# Fitting a helical minibinder to a hydrogenase maturation protease

An oily protein surface offers plenty to bury but few cues about where a partner should sit. The site on this hydrogenase maturation protease from Nitrospiraceae posed that problem: helices rich in leucine and isoleucine, bordered by loops that mix aromatic rings with polar groups. All structures and outcomes here were computed, and none was measured.

Target sequence: MCNSPRHVIIGCGNLFRKDDGIGVVVVHRLQSYFSKHPQPDLQIVEAGTNGIDVLLQAQGANKLTIIDACSSGSEAGVIFHVSGRDLIHQPLPSFNPHNFRWDHAVHAGRIIFRDEFPQDITAFLIEVSDTTFGTSLSPAVAASIEKTCAMITSLIHESSHRPFPTHQSPTL

Starting binder: MDPEDRFILVILLAAILSIARTKYKLSSSVEKIFEAFDDRFEDIFEDDGSDDDFREFFKEFFREYKKIIKRNRRRRRR

In silico complex, binder last:
């Protein structure tokens, strides 16, 4: 669709639940970086833990990138890069209204909006170890911030890559 | 669409709206949305309306909800 080629990046989580804040921390880092390196049609926002905000922010986007915590039994700090095919195989959403998050929102959005929902969806899920009350990330999860930001920055530049007229681009 | 899938979507909507009402200062605006769509919702739900009718109901619902949120926020939070 030529009229709304937006890339929306959404960080999910709760800054007051230790590692569950990782998605928001990454988004804040990306916001700081891209405020100095503006990209056309890029929107970087946080959504907390509320899946309805994800559904609303995703509308009109061409590409959707989600950043969130996960708990799969892997080592804390491991980064899972998940793309649209793997997201199709998600189980049915939980009926727990207190645990309605981005994956439920994506599922609902695909059913409701079909072709009008973003077709290019990717997620960066960071394995957590401690989601008790607190503001500090565990060391393993904190160590994942830089790599996660680098992976997402690479993704953004690949999507919007432009030729550079000089050898070393002044800004990217 | 399966009646089971329709039921799941209705439950998800109820959960979303419950969360929205408890966490946001939009409860009166959300009630306005429901009042505007109430007769259409009963027709679609009771008459086994097509899956497309069900989807169009949700699309219109979220379109109106998005407008209300944008007007209340004006790119600012409190």
């Amino acid at each position: 669709m030529c009229n709304s080629p937006r890339h929306v990046i959404i960080g999910c989580g709760n800054l007051f639940r230790k590692d569950d804040g990782i998605g928001v921390v990454v988004v804040h880092r990306l916001q700081s970086y891209f405020s100095k390196h503006p990209q056309p049609d890029l929107q970087i926002v946080e959504a907390g833990t509320n899946g309805i905000d994800v559904l609303l922010q995703a509308q009109g986007a061409n590409k959707l990138t989600i950043i969130d915590a996960c708990s799969s039994g892997s080592e804390a700090g491991v980064i899972f890069h998940v793309s649209g095919r793997d997201l199709i195989h998600q189980p049915l959403p939980s009926f727990n209204p207190h645990n309605f998050r981005w994956d439920h929102a994506v599922h609902a959005g695909r059913i409701i909006f079909r072709d009008e929902f973003p077709q290019d969806i990717t997620a960066f899920l960071i394995e957590v170890s401690d989601t008790t009350f607190g503001t500090s990330l565990s060391p393993a999860v904190a160590a994942s911030i830089e790599k996660t930001c680098a992976m997402i920055t690479s993704l953004i530049h690949e999507s919007s890559h432009r030729p550079f007229p000089t050898h070393q681009s002044p800004t990217l | 669409m399966d009646p089971e899938d329709r039921f799941i979507l209705v439950i998800l909507l109820a959960a979303i709206l419950s969360i929205a009402r408890t966490k946001y200062k939009l409860s009166s605006s959300v009630e306005k949305i429901f009042e505007a769509f109430d007769d259409r919702f009963e027709d679609i739900f009771e008459d086994d309306g097509s899956d497309d009718d069900f989807r169009e109901f949700f699309k219109e619902f979220f379109r109106e909800y998005k407008k209300i949120i944008k007007r209340n926020r004006r790119r600012r939070r409190r």

The 78-residue binder began with its first helix against the target's Ile52, Phe95, Pro97 and Phe100, and its third against the target's Leu56 and the stretch from Ile111 to Glu116. Each candidate was built from the best design so far, called the reference, and compared with it. Every swap was in the binder.

## Val10Ala and Phe62Ile

With Val10Ala and Phe62Ile, predicted affinity rose. Position 10, in the first helix, had no consistent contact before or after. In the third helix, Phe62 had touched the target's Leu55 and Phe113, whereas the smaller Ile62 kept only Phe113. The binder's Phe54 also reached the target's Ile112. A trimmer side chain may have let the helix settle, though neither swap was tested alone. This candidate became the reference.

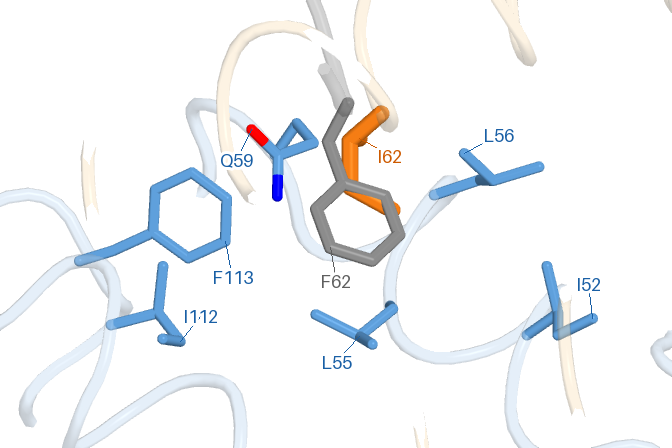
Phe62Ile near the target's Leu55, Ile112 and Phe113, with the old side chain gray, the new one orange and target residues blue. Throughout, dashed lines are the polar contacts of just the one model drawn; a bond that most other predictions lack is treated as absent in the text.

## Ile11Thr and Lys23Phe

Ile11Thr and Lys23Phe sharply destabilized the modelled complex. In the first helix, Ile11 had rested on the target's Phe95, while Lys23 had no regular partner. The candidate could not be placed reliably on the target, so its contacts offered no explanation. Both swaps were dropped.

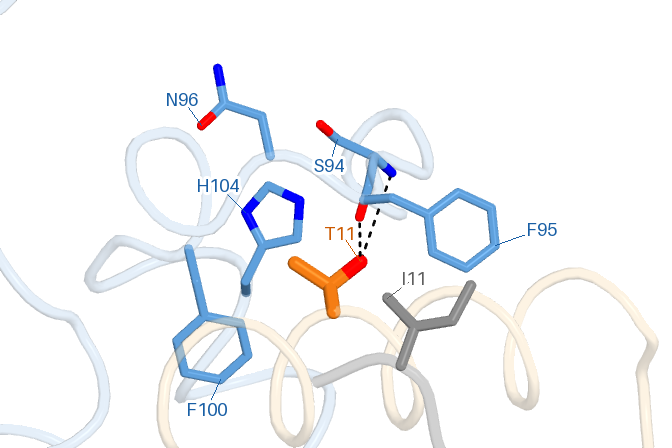
Ile11Thr beside the target's Ser94, Phe95 and Phe100.

## Ile11Asp

For Ile11Asp, expected binding was far stronger than the reference's. Where isoleucine had simply leaned on the target's Phe95, aspartate hydrogen-bonded to the backbone of Ser94 and Phe95 and to the Ser94 side chain, and touched Phe100. The binder's Ile8 also gained the target's His107, and its Leu12 gained the target's Leu55.

A short carboxylate can accept hydrogen bonds from a loop's exposed backbone, which a hydrocarbon cannot do. That may have helped seat the helix. Asp11 was carried forward.

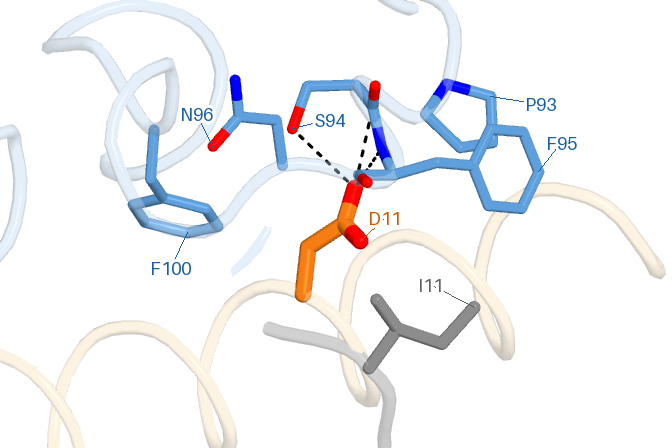
Ile11Asp against the target's Ser94, Phe95 and Phe100.

## Phe7Leu and Lys66Arg

Together, Phe7Leu and Lys66Arg improved predicted engagement. Leu7, in the first helix, gave up the phenylalanine's contacts with the target's Pro93 and Phe95. In the third helix, Arg66 kept lysine's packing on the target's Leu56 and its hydrogen bond to Gln59, and added a bond to the Leu56 backbone.

Arginine's broad, donor-rich tip suits such bridging, although the credit could not be divided between the swaps. Both entered the reference, in which Asp11 touched Phe100 but no longer showed its loop hydrogen bonds.

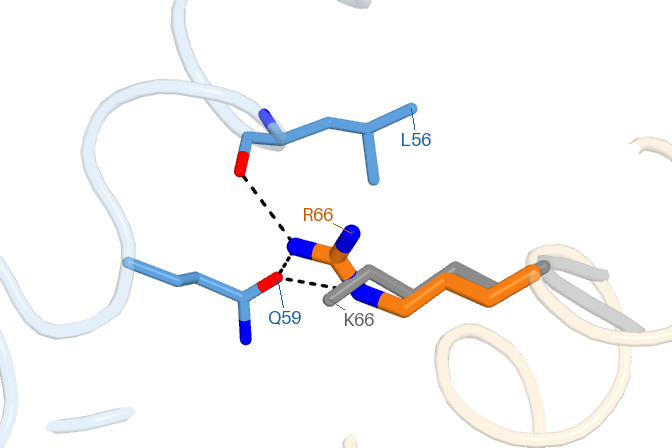
Lys66Arg beside the target's Leu56 and Gln59.

## Glu4Asp

As a result of Glu4Asp, computed affinity roughly held. Glu4, early in the first helix, had no lasting contact. The shorter Asp4 touched the target's Pro93, while the binder's Met1 left the target's Ile111. This looked like an even trade that preserved the charge, and the reference kept Glu4.

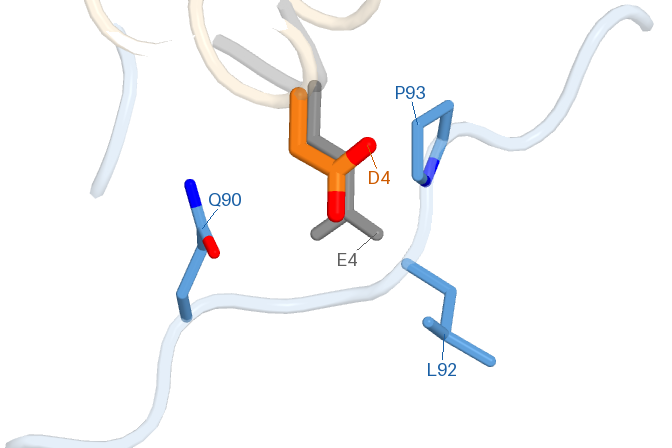
Glu4Asp near the target's Gln90, Leu92 and Pro93.

## Ala15Tyr

For Ala15Tyr, predicted affinity declined steeply. Ala15, in the first helix, had nestled against the target's Ile52 and Phe100. Tyrosine instead met Pro97 and hydrogen-bonded to His98, and the binder shifted, with its Ile8, Asp11 and Leu12 each losing a partner. The ring probably could not fit where a methyl group had sat. Ala15 stayed.

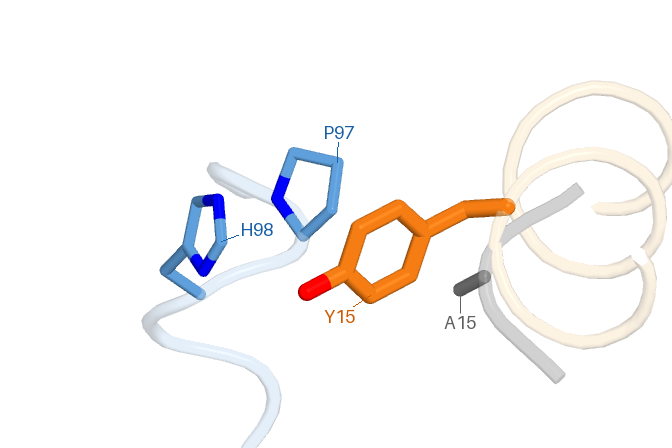
Ala15Tyr near the target's Pro97 and His98, with the old binder laid onto the new pose.

## Ile8Leu and Asp11Ile

With Ile8Leu and Asp11Ile, modelled affinity fell a long way. Ile8 had sat on the target's His107, but Leu8 only grazed it, along with Leu92 and Phe95. The restored Ile11 went back from Phe100 to Phe95, and the binder's Ala15 lost the target's Ile52 and Phe100. The first helix seemed to have loosened, consistent with the earlier preference for aspartate, though Leu8 may have contributed. Neither swap was kept.

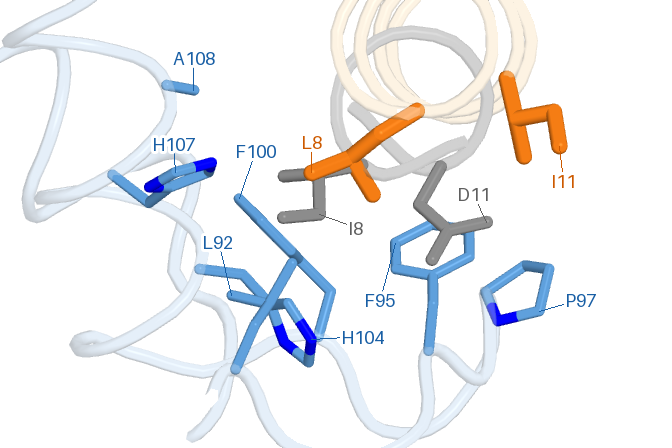
Ile8Leu and Asp11Ile among the target's Phe95, Phe100 and His107.

## Glu4Met and Asp52Trp

Glu4Met and Asp52Trp left the predicted complex much less stable. Met4 found the target's Gln90 and Pro93. In the third helix, Asp52 had just brushed the target's Arg114, and tryptophan found no stable partner. The binder's Ile16 and Ile19 lost the target's Ile52 and Asn50, respectively. Removing acidic groups may have mattered, but the contacts did not single out a cause. The reference stood.

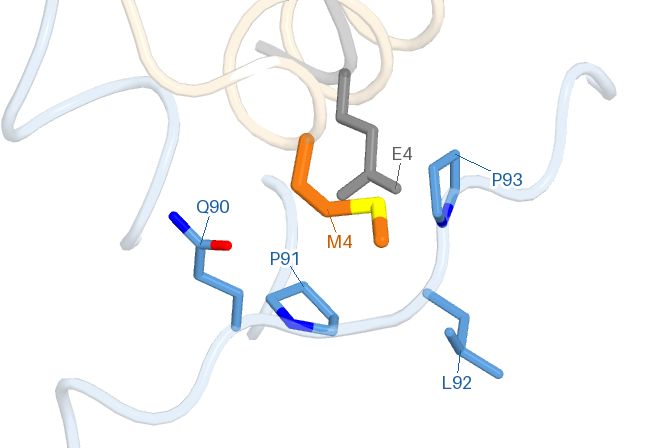
Glu4Met near the target's Gln90, Pro91 and Pro93.

## Ile8Ala

For Ile8Ala, expected binding was weaker than the reference's. Alanine touched the target's Phe95 in place of His107, and the binder's Asp11 and Leu12 also moved toward Phe95, losing Phe100 and Leu55, respectively. A methyl group was probably too short to brace the helix against the histidine ring. Ile8 was retained.

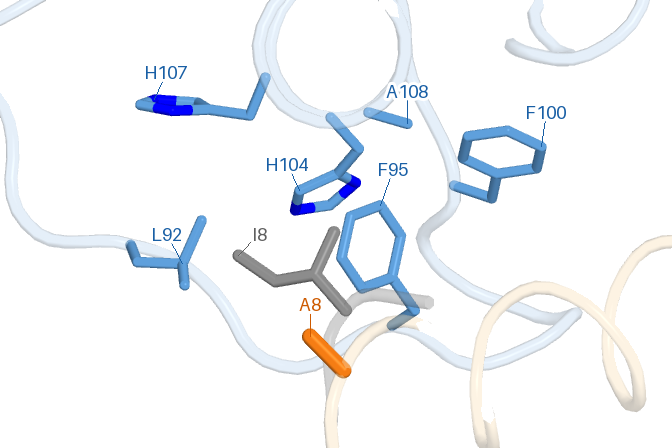
Ile8Ala among the target's Phe95, Phe100 and His107.

## Ile8Met and Ile16Trp

Ile8Met with Ile16Trp greatly reduced modelled engagement. Met8 kept the target's His107 and added His104. Further along the first helix, Ile16 had touched only the target's Ile52, while Trp16 spread onto Gly51, Leu55 and Ala105 too and hydrogen-bonded to the Asn50 backbone.

However, the binder's Asp11, Leu12 and Ala15 each lost a partner. The larger residues may have gained their contacts by displacing their neighbours. Both were discarded.

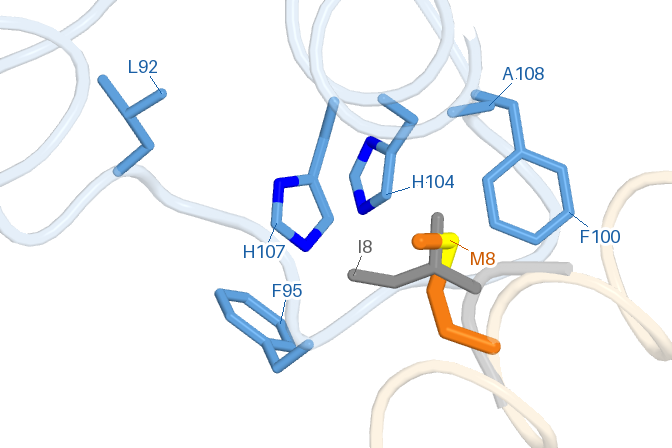
Ile8Met beside the target's His104 and His107.

## Ile8Met and Arg55Phe

As a result of Ile8Met and Arg55Phe, predicted affinity dropped heavily. This time Met8 left the target's His107 for Phe95 and Ala108. The binder's Arg55, in the third helix, had hydrogen-bonded to the target's Ile111 backbone and lain against Ile112 and Arg114.

Phenylalanine touched Ile111 and Arg114 and removed the close approach of positive charges, but it could not donate that bond. Either swap could have been responsible, and neither was adopted.

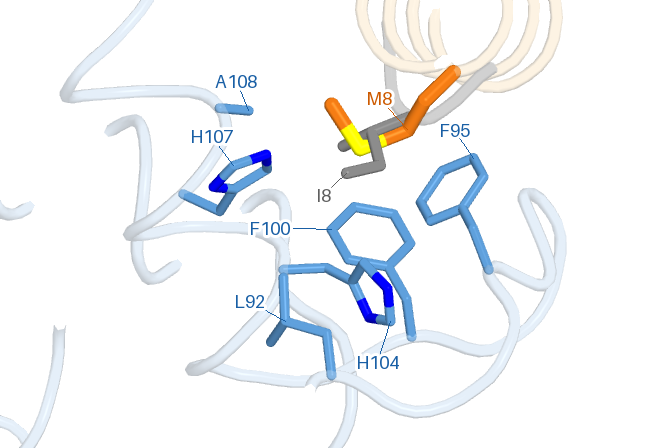
Ile8Met among the target's Phe95, His107 and Ala108.

## Ala15Gln and Arg55Lys

For Ala15Gln with Arg55Lys, computed affinity declined markedly. Like tyrosine, Gln15 abandoned the target's Ile52 and Phe100 for Pro97, again suggesting limited room. Lys55 still touched the target's Ile112 and kept a positive charge near Arg114, but lost the bond to the Ile111 backbone. Charge alone did not reproduce arginine's contacts, though its share of the outcome was unclear. The reference was unchanged.

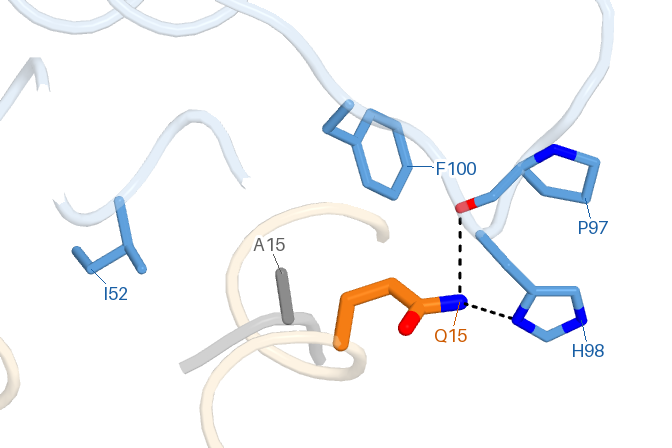
Ala15Gln near the target's Ile52, Pro97 and Phe100.

## Leu12Tyr and Arg55Met

With Leu12Tyr and Arg55Met, predicted affinity decreased substantially. Leu12, in the first helix, had bridged the target's Leu55 and Phe100. Tyrosine kept Phe100, reached Phe95, His104 and Ala108, and hydrogen-bonded to His107. The binder moved, and its Asp5 and Ile8 both lost His107, perhaps crowded out by the ring. Met55 retained only the target's Ile112, with no backbone bond. Both swaps were set aside.

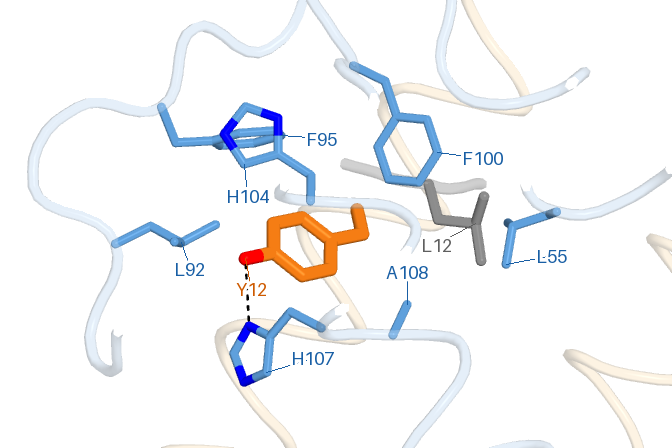
Leu12Tyr among the target's Leu55, Phe100, His104 and His107.

## Arg66Met

Arg66Met strongly destabilized the computed complex. Methionine still lay against the target's Leu56 and Gln59, but the hydrogen bonds to both disappeared. A new salt bridge from the binder's Lys59 to the target's Glu116 did not compensate. Since lysine and arginine had both bonded to Gln59, this isolated swap suggested that position 66 needed a polar, positively charged tip as well as length. Arg66 remained.

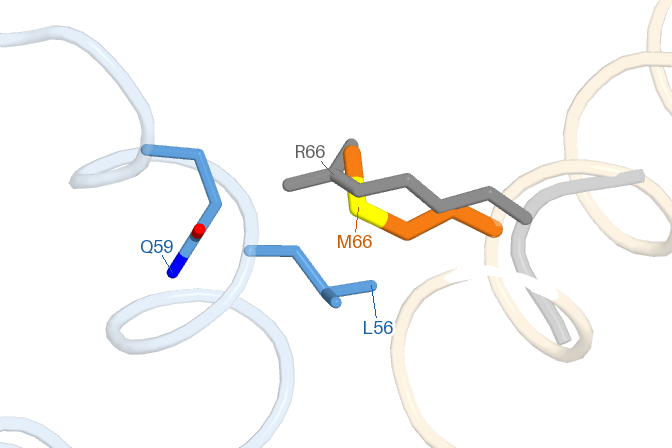
Arg66Met beside the target's Leu56 and Gln59.

## Asp11Leu

For Asp11Leu, expected binding was far weaker than the reference's. Leucine lost the target's Phe100 and only skimmed Phe95. The binder shifted, separating its Ile8, Leu12 and Ala15 from the target's His107, Leu55 and Ile52, respectively. As with isoleucine, a hydrocarbon here seemed to seat the helix less well, although Asp11's contacts in the reference did not fully explain why. Asp11 was kept.

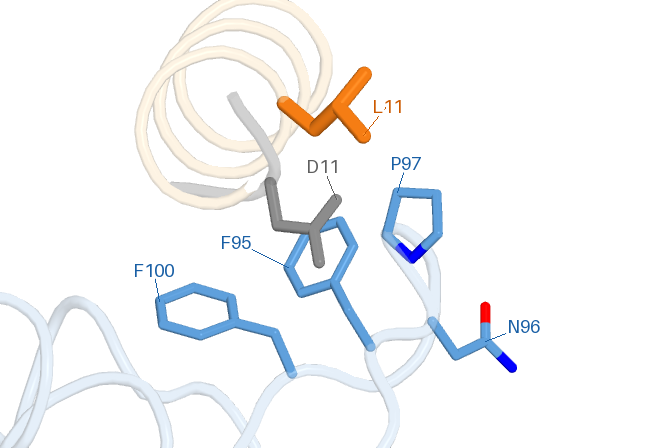
Asp11Leu near the target's Phe95, Pro97 and Phe100.

## The final design

The best design overall came from the Phe7Leu and Lys66Arg candidate, which also carried Val10Ala, Ile11Asp and Phe62Ile. It was predicted to bind far better than the starting binder, with a confidently modelled interface.

Final binder: MDPEDRLILADLLAAILSIARTKYKLSSSVEKIFEAFDDRFEDIFEDDGSDDDFREFFKEFIREYRKIIKRNRRRRRR

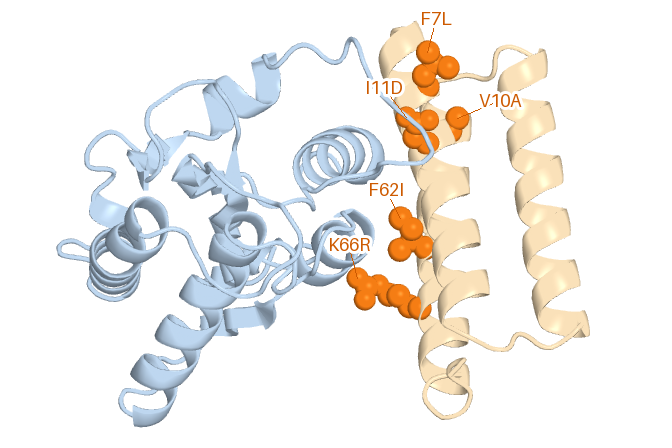
The final complex, with the target pale blue, the binder pale orange and side chains that differ from the start as orange spheres.

## What this target wants

In the binder's first helix, the predictions favored aspartate over a hydrocarbon at position 11, beside the target's Phe100 loop. Around it they favored closely fitting nonpolar residues: Ile8 on the target's His107, Leu12 across its Leu55 and Phe100, and a small Ala15 against its Ile52 and Phe100. The binder's Ile16 and Ile19 completed the packing on Ile52.

In the third helix, they favored Phe58 and Ile62 against the target's Ile112 and Phe113, flanked by long hydrogen-bond donors. The binder's Arg66 bonded to the target's Leu56 backbone and Gln59, and its Arg55 to the Ile111 backbone. The case for Arg66 was firmer, since Arg55 was never changed alone.

The predictions argued against shrinking position 8, enlarging position 15, or putting a nonpolar residue at 11 or 66. Large aromatics at 12 and 16 also fared poorly, though only in paired swaps. Extra contacts tended not to pay when the first helix lost its existing fit.